Mutating a nanobody against fatty-acid oxidation protein subunit alpha

The target was fatty-acid oxidation protein subunit alpha from Bacteroidota, possibly a single domain of it: MEKLTRYQDAVINFMRRYVAETSQEIYHDEVQRRVLIDRENNSFQLLSSGWRGNHYLFGPIFHFDLIDGKIWIQCNNTEREIVDELMADGVDRQDIVLGFVAPAARAFSGFAVA

The starting nanobody, numbered sequentially along its chain, was: QVQLVESGGGLVQPGGSLRLSCAASGIIGPVIRVGWYRQAPGKQRELVARSDFLGLEDYADSVKGRFTISRDNDKSTVYLQMNSLKPEDTAVYYCNIVRQLPVSPKKGSSWGQGTQVTVSS

Predicted starting complex, target first:
């Protein structure tokens, strides 16, 4: 319970920190970034959505799932060093899975395979 | 490994058009961003056009309204449509693709060998 809440907070805080640190004019007023928090299903996402002129923009910047006590990084569409920031917030390296990496390749990542 | 092969360059008169293609092979995992850069003799490589995973496009001021980046994700190909070409567009054009890597996200950048575009009368 304490570990689960701590890991939930780590991913939520990371996403909020990212939004705060990147709040420049990269996005138009009609393009929003929302931190979606589902503690009950252990799913967390930073979603970008909205219009830039005649172009509709919709997609995840980050997605995390907490599965069996581990943080699965399912999506990182930035060059941000997510794993370093999570470990600084107290996440153990062995509790991180690079979900966007094919299972056979995860053994070479230095993180958990599942 | 990711391999990028550019094509479509050549010699063209001012006001002409060219379409550059960049065929990617060996890509594993999501593509974060695609782009075209250029380098004229004696100058540093500069951004021409880029498109991120959301489809947000960014262009150098000197090419806005004349150049259009696009991609076909099914074919793993990136395009640059260049219209109203000027002598100052003469350069080697490089394709760039940034993808998520299993070891380090920051090092998912791959570059092609370049294709020459020459605009002269």

Every structure here, and every gain, loss or lack of change in binding, is a computational estimate rather than a measurement.

Q100F, in the binder's CDR3, was predicted to be harmful. The glutamine had hydrogen-bonded to target N77 and the backbone of target N76, while resting against target N76 and F100. Phenylalanine cannot make those hydrogen bonds, which may explain the loss, but the mutant could not be placed reliably on the target. The starting design remained the parent sequence, the best so far and the basis for further mutations.

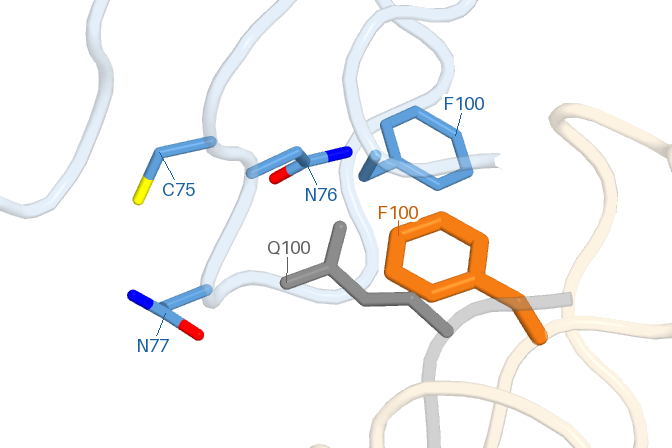
Q100F near target N76, N77 and F100, with the old side chain in gray, the new one in orange and target residues in blue. Dashes in these pictures mark polar contacts in a single prediction; a bond that most other predictions lack is treated as absent in the text.

With I32E/R33K, in CDR1, predicted binding was reduced. Binder I32 had lain against N77 and T78 in a target loop, and binder R33 had formed a salt bridge with target E79. Lysine preserves the positive charge, whereas glutamate brings a negative one close to that acidic loop. The mutant's position was uncertain, and the two effects could not be separated.

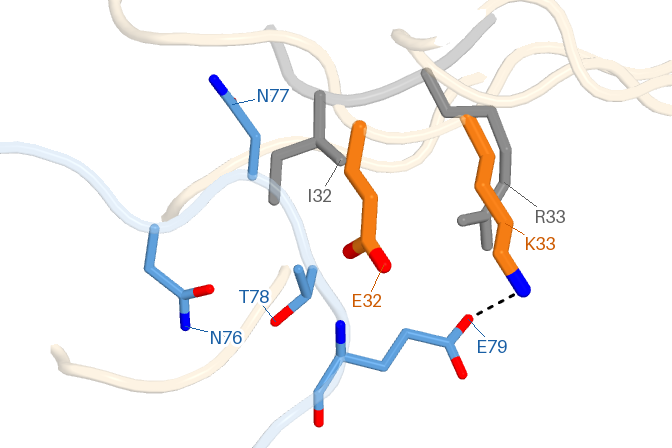
I32E/R33K beside target N77, T78 and E79.

I32K was computed to be unfavorable. A lysine might seem attractive so near target E79, but it replaced a compact, branched side chain that fitted against target N77 and T78. No dependable model showed where it went. Nearby opposite charge was apparently not enough to make up for the isoleucine.

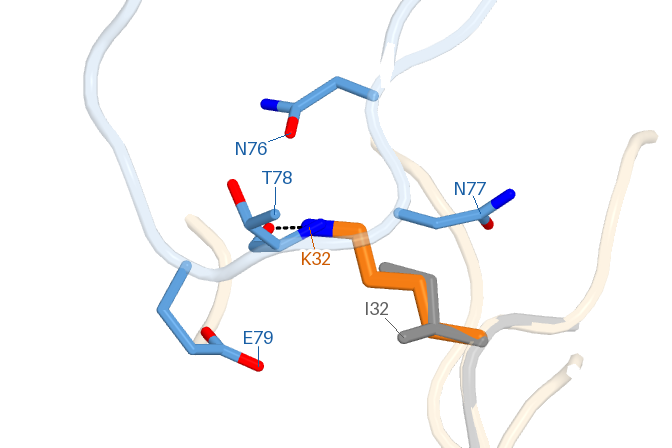
I32K with target residues N76 through E79.

The modelled interaction got weaker with I32N/L101R. Asparagine put a polar amide where binder I32 had met target N77 and T78, and arginine added a long, charged side chain where binder L101, in CDR3, had only grazed target F100. The new contacts were unresolved, and either mutation could have been responsible.

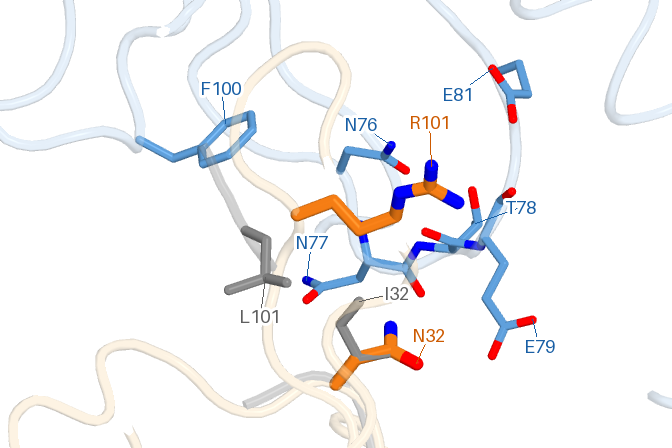
I32N/L101R, overlaid on the parent's pose, near target N77, T78, E79 and F100.

Predicted binding was weaker for I32D/F53I. Besides swapping the binder's I32 for a short acid, this mutant removed the CDR2 aromatic ring that had rested on target P60, I61 and N77. Isoleucine is also hydrophobic, but is smaller and lacks a flat face. Disturbing two contacts with target N77 at once may have been costly, although no trustworthy arrangement emerged to confirm this.

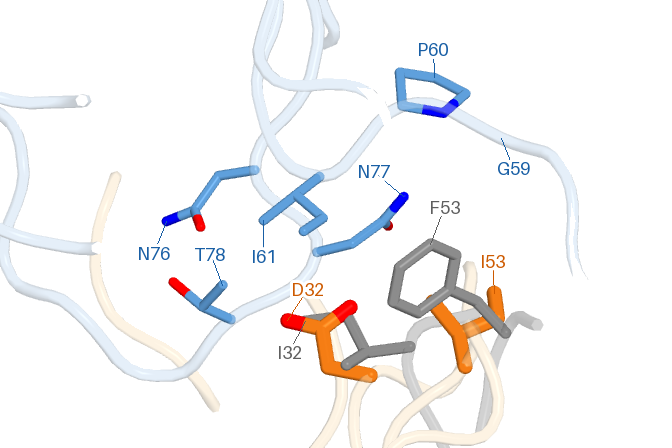
I32D/F53I with target P60, I61, N77 and T78.

I32Y/G55R was predicted to be harmful. Tyrosine brought a large ring to the binder position facing target N77 and T78. Binder G55, in CDR2, had made only glancing contact with target L57, but glycine allows backbone angles that arginine tolerates less well. Crowding and loop strain were both plausible, and the uncertain model could not distinguish them.

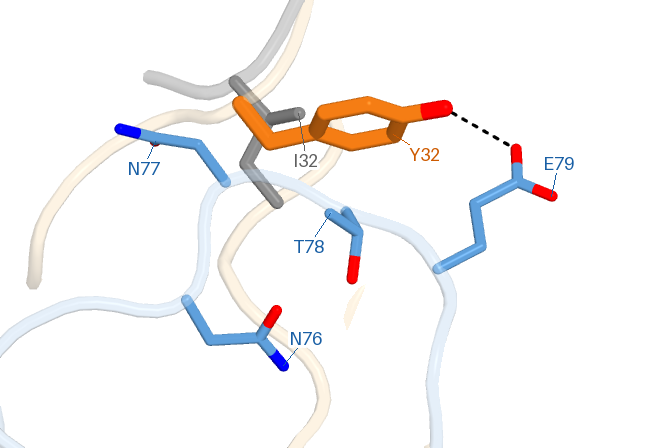
I32Y next to target N76, N77, T78 and E79.

I32F alone reduced predicted binding. Phenylalanine kept the binder position hydrophobic while making it larger and flatter. Its contacts could not be established, but the result suggested that the fit against target N77 and T78 depended on size and shape as well as nonpolar character.

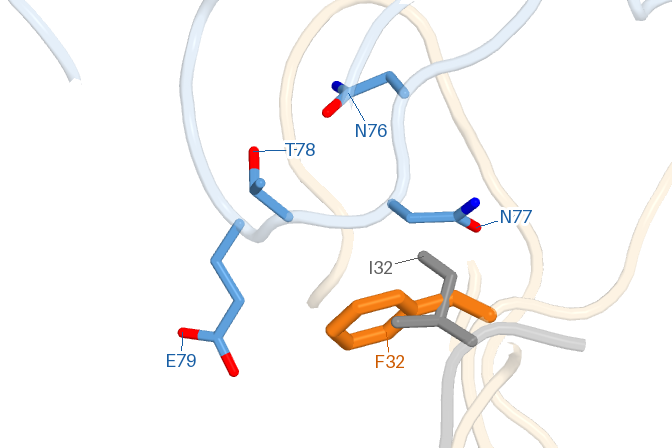
I32F alongside target N77 and T78 and their neighbors.

L101V was predicted to be harmless, leaving the outcome about the same. The binder's leucine had only brushed target F100, so shortening it probably sacrificed little. The mutant's placement was doubtful, however, making this weak evidence of tolerance. The mutation was not carried forward.

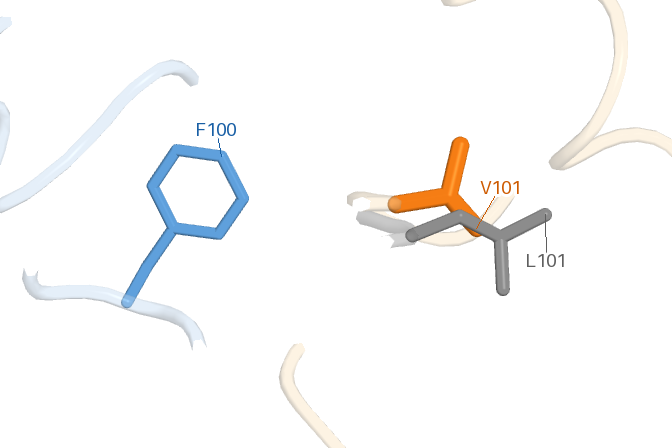
L101V near target F100.

For P30F/L101V, the modelled interaction got weaker. Both original binder residues had been at the fringe of target F100, and neither replacement could be located with confidence. Since L101V alone had been neutral, P30F was the likelier cause. Proline restricts the backbone and may have helped shape CDR1, despite making little contact itself.

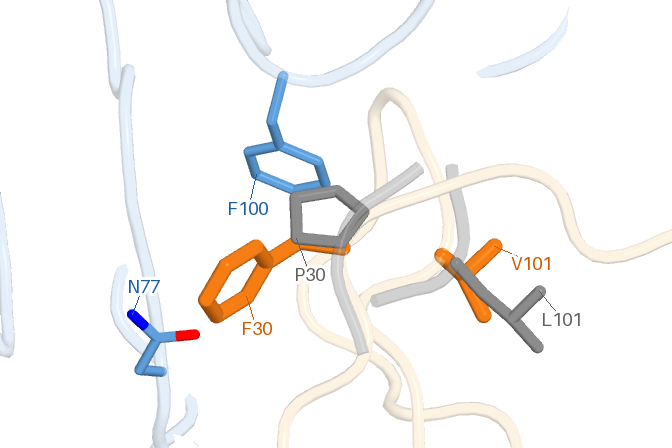
P30F/L101V, superimposed on the parent's pose, with target N77 and F100.

Q100Y was computed to be unfavorable. Unlike phenylalanine, tyrosine has a hydroxyl that can hydrogen-bond, but it sits at the far end of a rigid ring. It may have been a poor substitute for the flexible binder glutamine that reached target N76 and N77, though the mutant gave no reliable geometry to inspect.

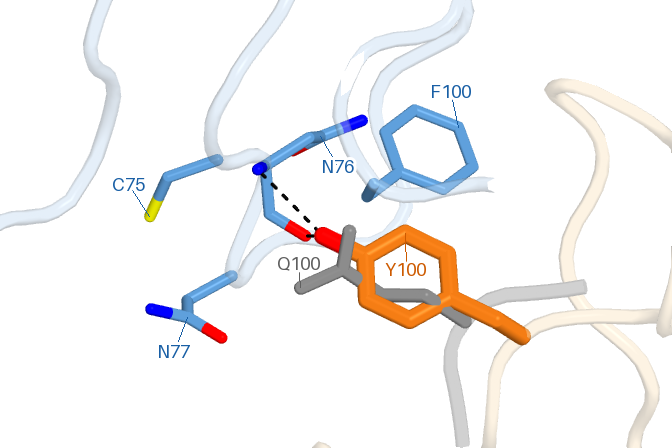
Q100Y among target C75, N76, N77 and F100.

R33S/P102A gave weaker predicted binding. Serine has neither the charge nor the reach to replace the binder's salt bridge with target E79. Binder P102 had lightly touched target L98 and V101, and alanine could have loosened CDR3 there. Both explanations remained tentative, because the mutations came together and the bound arrangement was unclear.

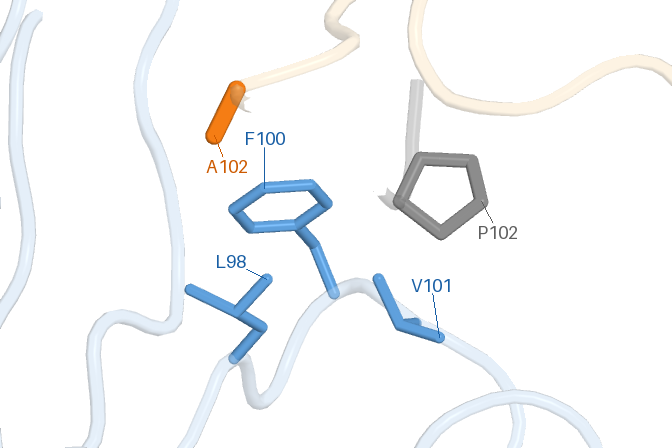
P102A, overlaid on the parent's pose, near target L98, F100 and V101.

Predicted binding was reduced by Q100I. Isoleucine has no ring, but it branches close to the backbone and cannot reproduce the binder glutamine's hydrogen bonds to target N76 and N77. Its contacts were undetermined. Together with the aromatic replacements, it suggested that a slender, flexible, polar side chain suited this site.

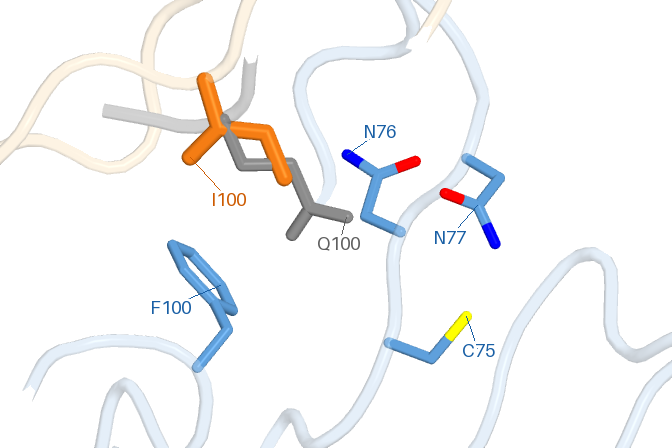
I32-independent mutation Q100I beside target N76, N77 and F100.

With I32H/F53L, predicted binding was essentially unchanged. Histidine replaced the binder isoleucine facing target N77 and T78, and leucine replaced the ring facing target P60, I61 and N77. The model was too uncertain to explain why this pair was tolerated, but it cautioned against calling either original residue irreplaceable. The parent sequence was retained.

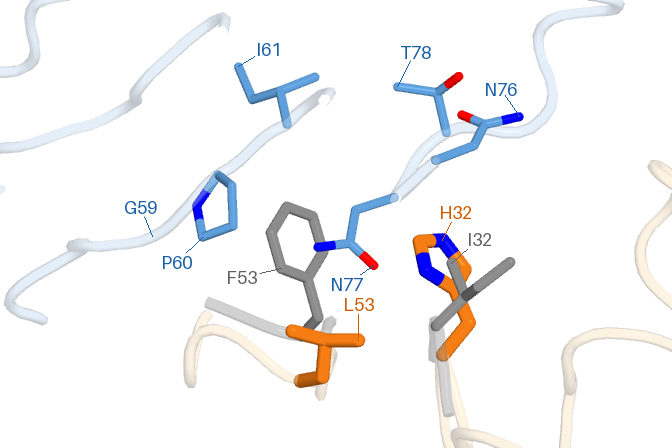
I32H/F53L with target P60, I61, N77 and T78.

V103T, in CDR3, was predicted to be helpful. The binder's valine had just reached target F108, while threonine made similarly light contact with target V101, A105, F108 and S109. Elsewhere in the loop, binder P105 gained contact with target L98, and binder K107 settled against target N76 and hydrogen-bonded to its backbone. Threonine is nearly the shape of valine, with a hydroxyl in place of a methyl group. The benefit probably came from how the surrounding loop sat, since the threonine itself touched so little. This mutant became the parent sequence.

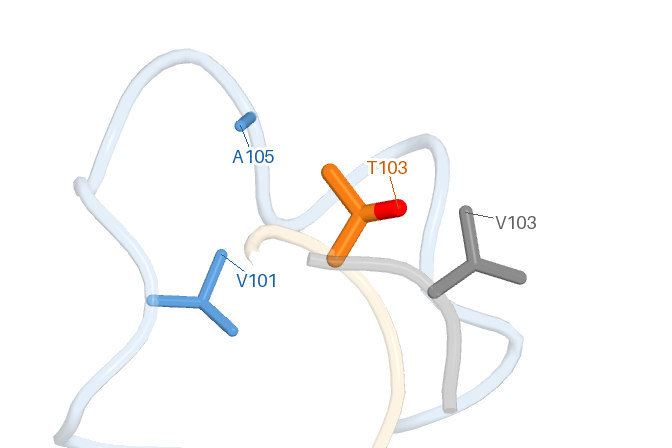
V103T near target V101 and A105, with the earlier binder overlaid on the new pose.

R33K/S109E left predicted binding about unchanged. The binder's new lysine lay against target E79 and preserved the salt bridge, so either basic residue could evidently serve there. Binder position 109 had no consistent target contact as serine or as glutamate, and binder K107 lost its contact with target E79. Neither mutation was adopted from this mutant.

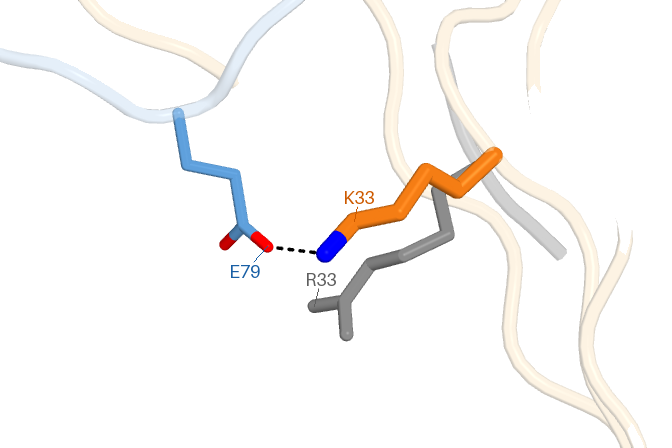
R33K facing target E79.

R33P/F53H was computed to be strongly unfavorable. Proline removed the binder charge that paired with target E79 and also constrained the backbone. Histidine put a smaller, more polar ring where binder F53 had covered target P60, I61 and N77. No credible placement was found. Weakening two anchoring contacts together could account for the large drop, but their shares were unknown.

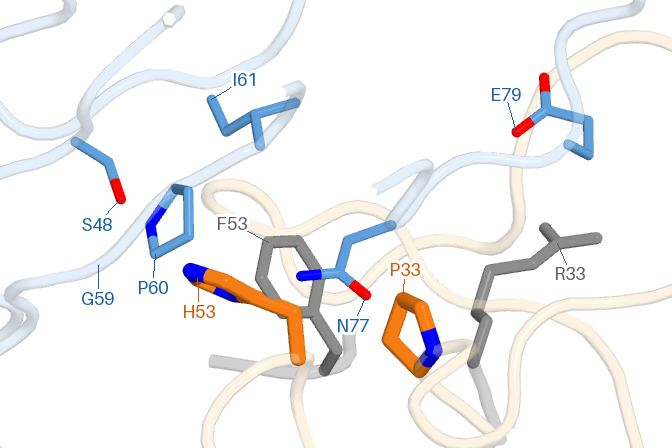
R33P/F53H with target G59, P60, I61, N77 and E79.

The modelled interaction got weaker with F53L/L54V. Binder L53 kept contact with target N77 but no longer reached P60 or I61. Binder position 54 had lain on target G59, and as valine it met target I61 and N77 instead. Binder L56 gained target E25 but lost R52, and two hydrogen bonds disappeared: one from the backbone of binder E57 to target R52, and one from binder K107 to the backbone of target N76. The two smaller side chains appeared to have shifted CDR2 along the target. F53L had also been part of a neutral pair, so it could not be blamed alone.

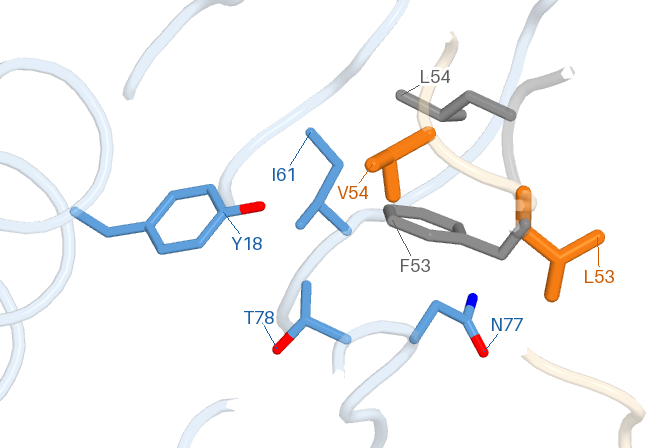
F53L/L54V near target Y18, I61, N77 and T78, with the earlier binder overlaid on the new pose.

Predicted binding was greatly improved by R33K/R99W. Binder K33 maintained the salt bridge with target E79, while binder position 99, in CDR3, made no lasting target contact as either arginine or tryptophan. Binder L54 gained contact with target F58, and binder K107 lost contact with target E79. These small changes did not explain so large a gain. The earlier neutral result for R33K/S109E hinted that the tryptophan mattered, perhaps by supporting the loop's shape, but R99W was never tried alone. Both mutations joined V103T in the parent sequence.

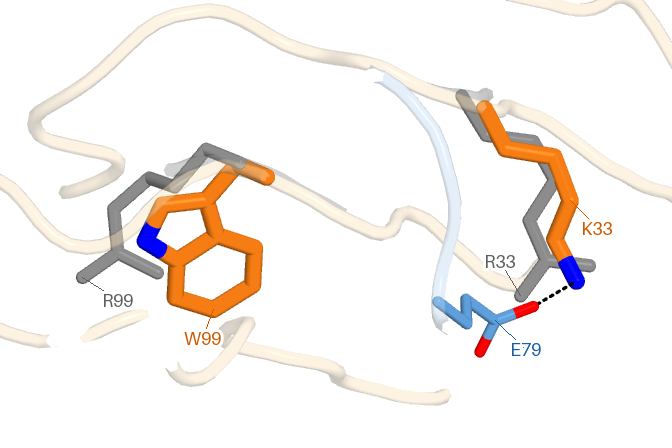
R33K/R99W shown with target E79.

Q100W was predicted to be very harmful. In this parent sequence, binder Q100 rested against target F100 without its original hydrogen bonds to target N76 and N77, so losing those bonds could not be the explanation. The mutant's placement was unreliable, but a poor steric fit would be consistent with all the aromatic and branched replacements tried there. The mutation was discarded.

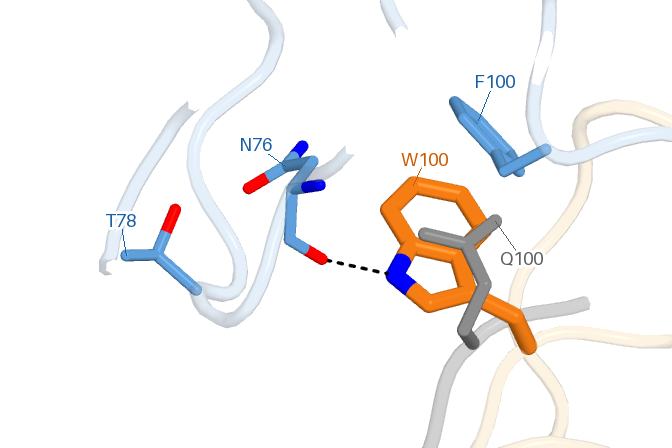
Q100W near target N76, T78 and F100.

The best design overall was R33K/R99W/V103T, with much stronger predicted binding than the starting nanobody and a moderately confident interface: QVQLVESGGGLVQPGGSLRLSCAASGIIGPVIKVGWYRQAPGKQRELVARSDFLGLEDYADSVKGRFTISRDNDKSTVYLQMNSLKPEDTAVYYCNIVWQLPTSPKKGSSWGQGTQVTVSS

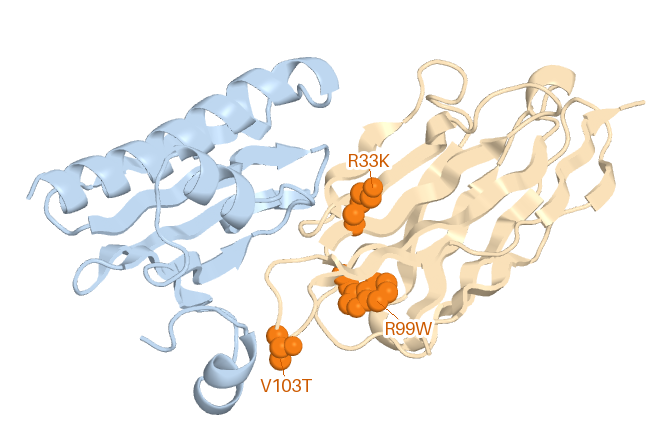
The final complex, with the target in pale blue, the binder in pale orange and the side chains that differ from the start as orange spheres.

The predictions favored a binder that matched both the shape and the charge of the target's N76 to E81 stretch. Binder I32 fitted against target N77 and T78, with V98 against target E79. Positive side chains supplied the salt bridges: lysine or arginine at binder position 33 for target E79, and K106 for target E81. Binder K107 added hydrogen bonds to the backbone of target N76 and T78.

Along the target strand from L57 to I61, the favored design used sizeable hydrophobic side chains. Binder F53 covered target P60, I61 and N77, L54 lay along target L57 to G59, and L56 met target H28, V31, R52 and L57, with the backbone of binder E57 hydrogen-bonded to target R52. In CDR3, the predictions preferred glutamine at binder position 100 against target F100, and binder P105 sat against the nonpolar target residues V83, L98 and F111. They also favored binder T103 and, in combination with K33, W99, although neither made substantial direct contact.

The predictions argued against aromatic or branched hydrophobic residues at binder position 100, and against lysine or phenylalanine at position 32, where only histidine, paired with F53L, was tolerated as a replacement. Less directly, since these mutations came in pairs, they discouraged removing the positive charge at binder position 33, replacing binder P30 with a large ring, or shrinking binder positions 53 and 54 together.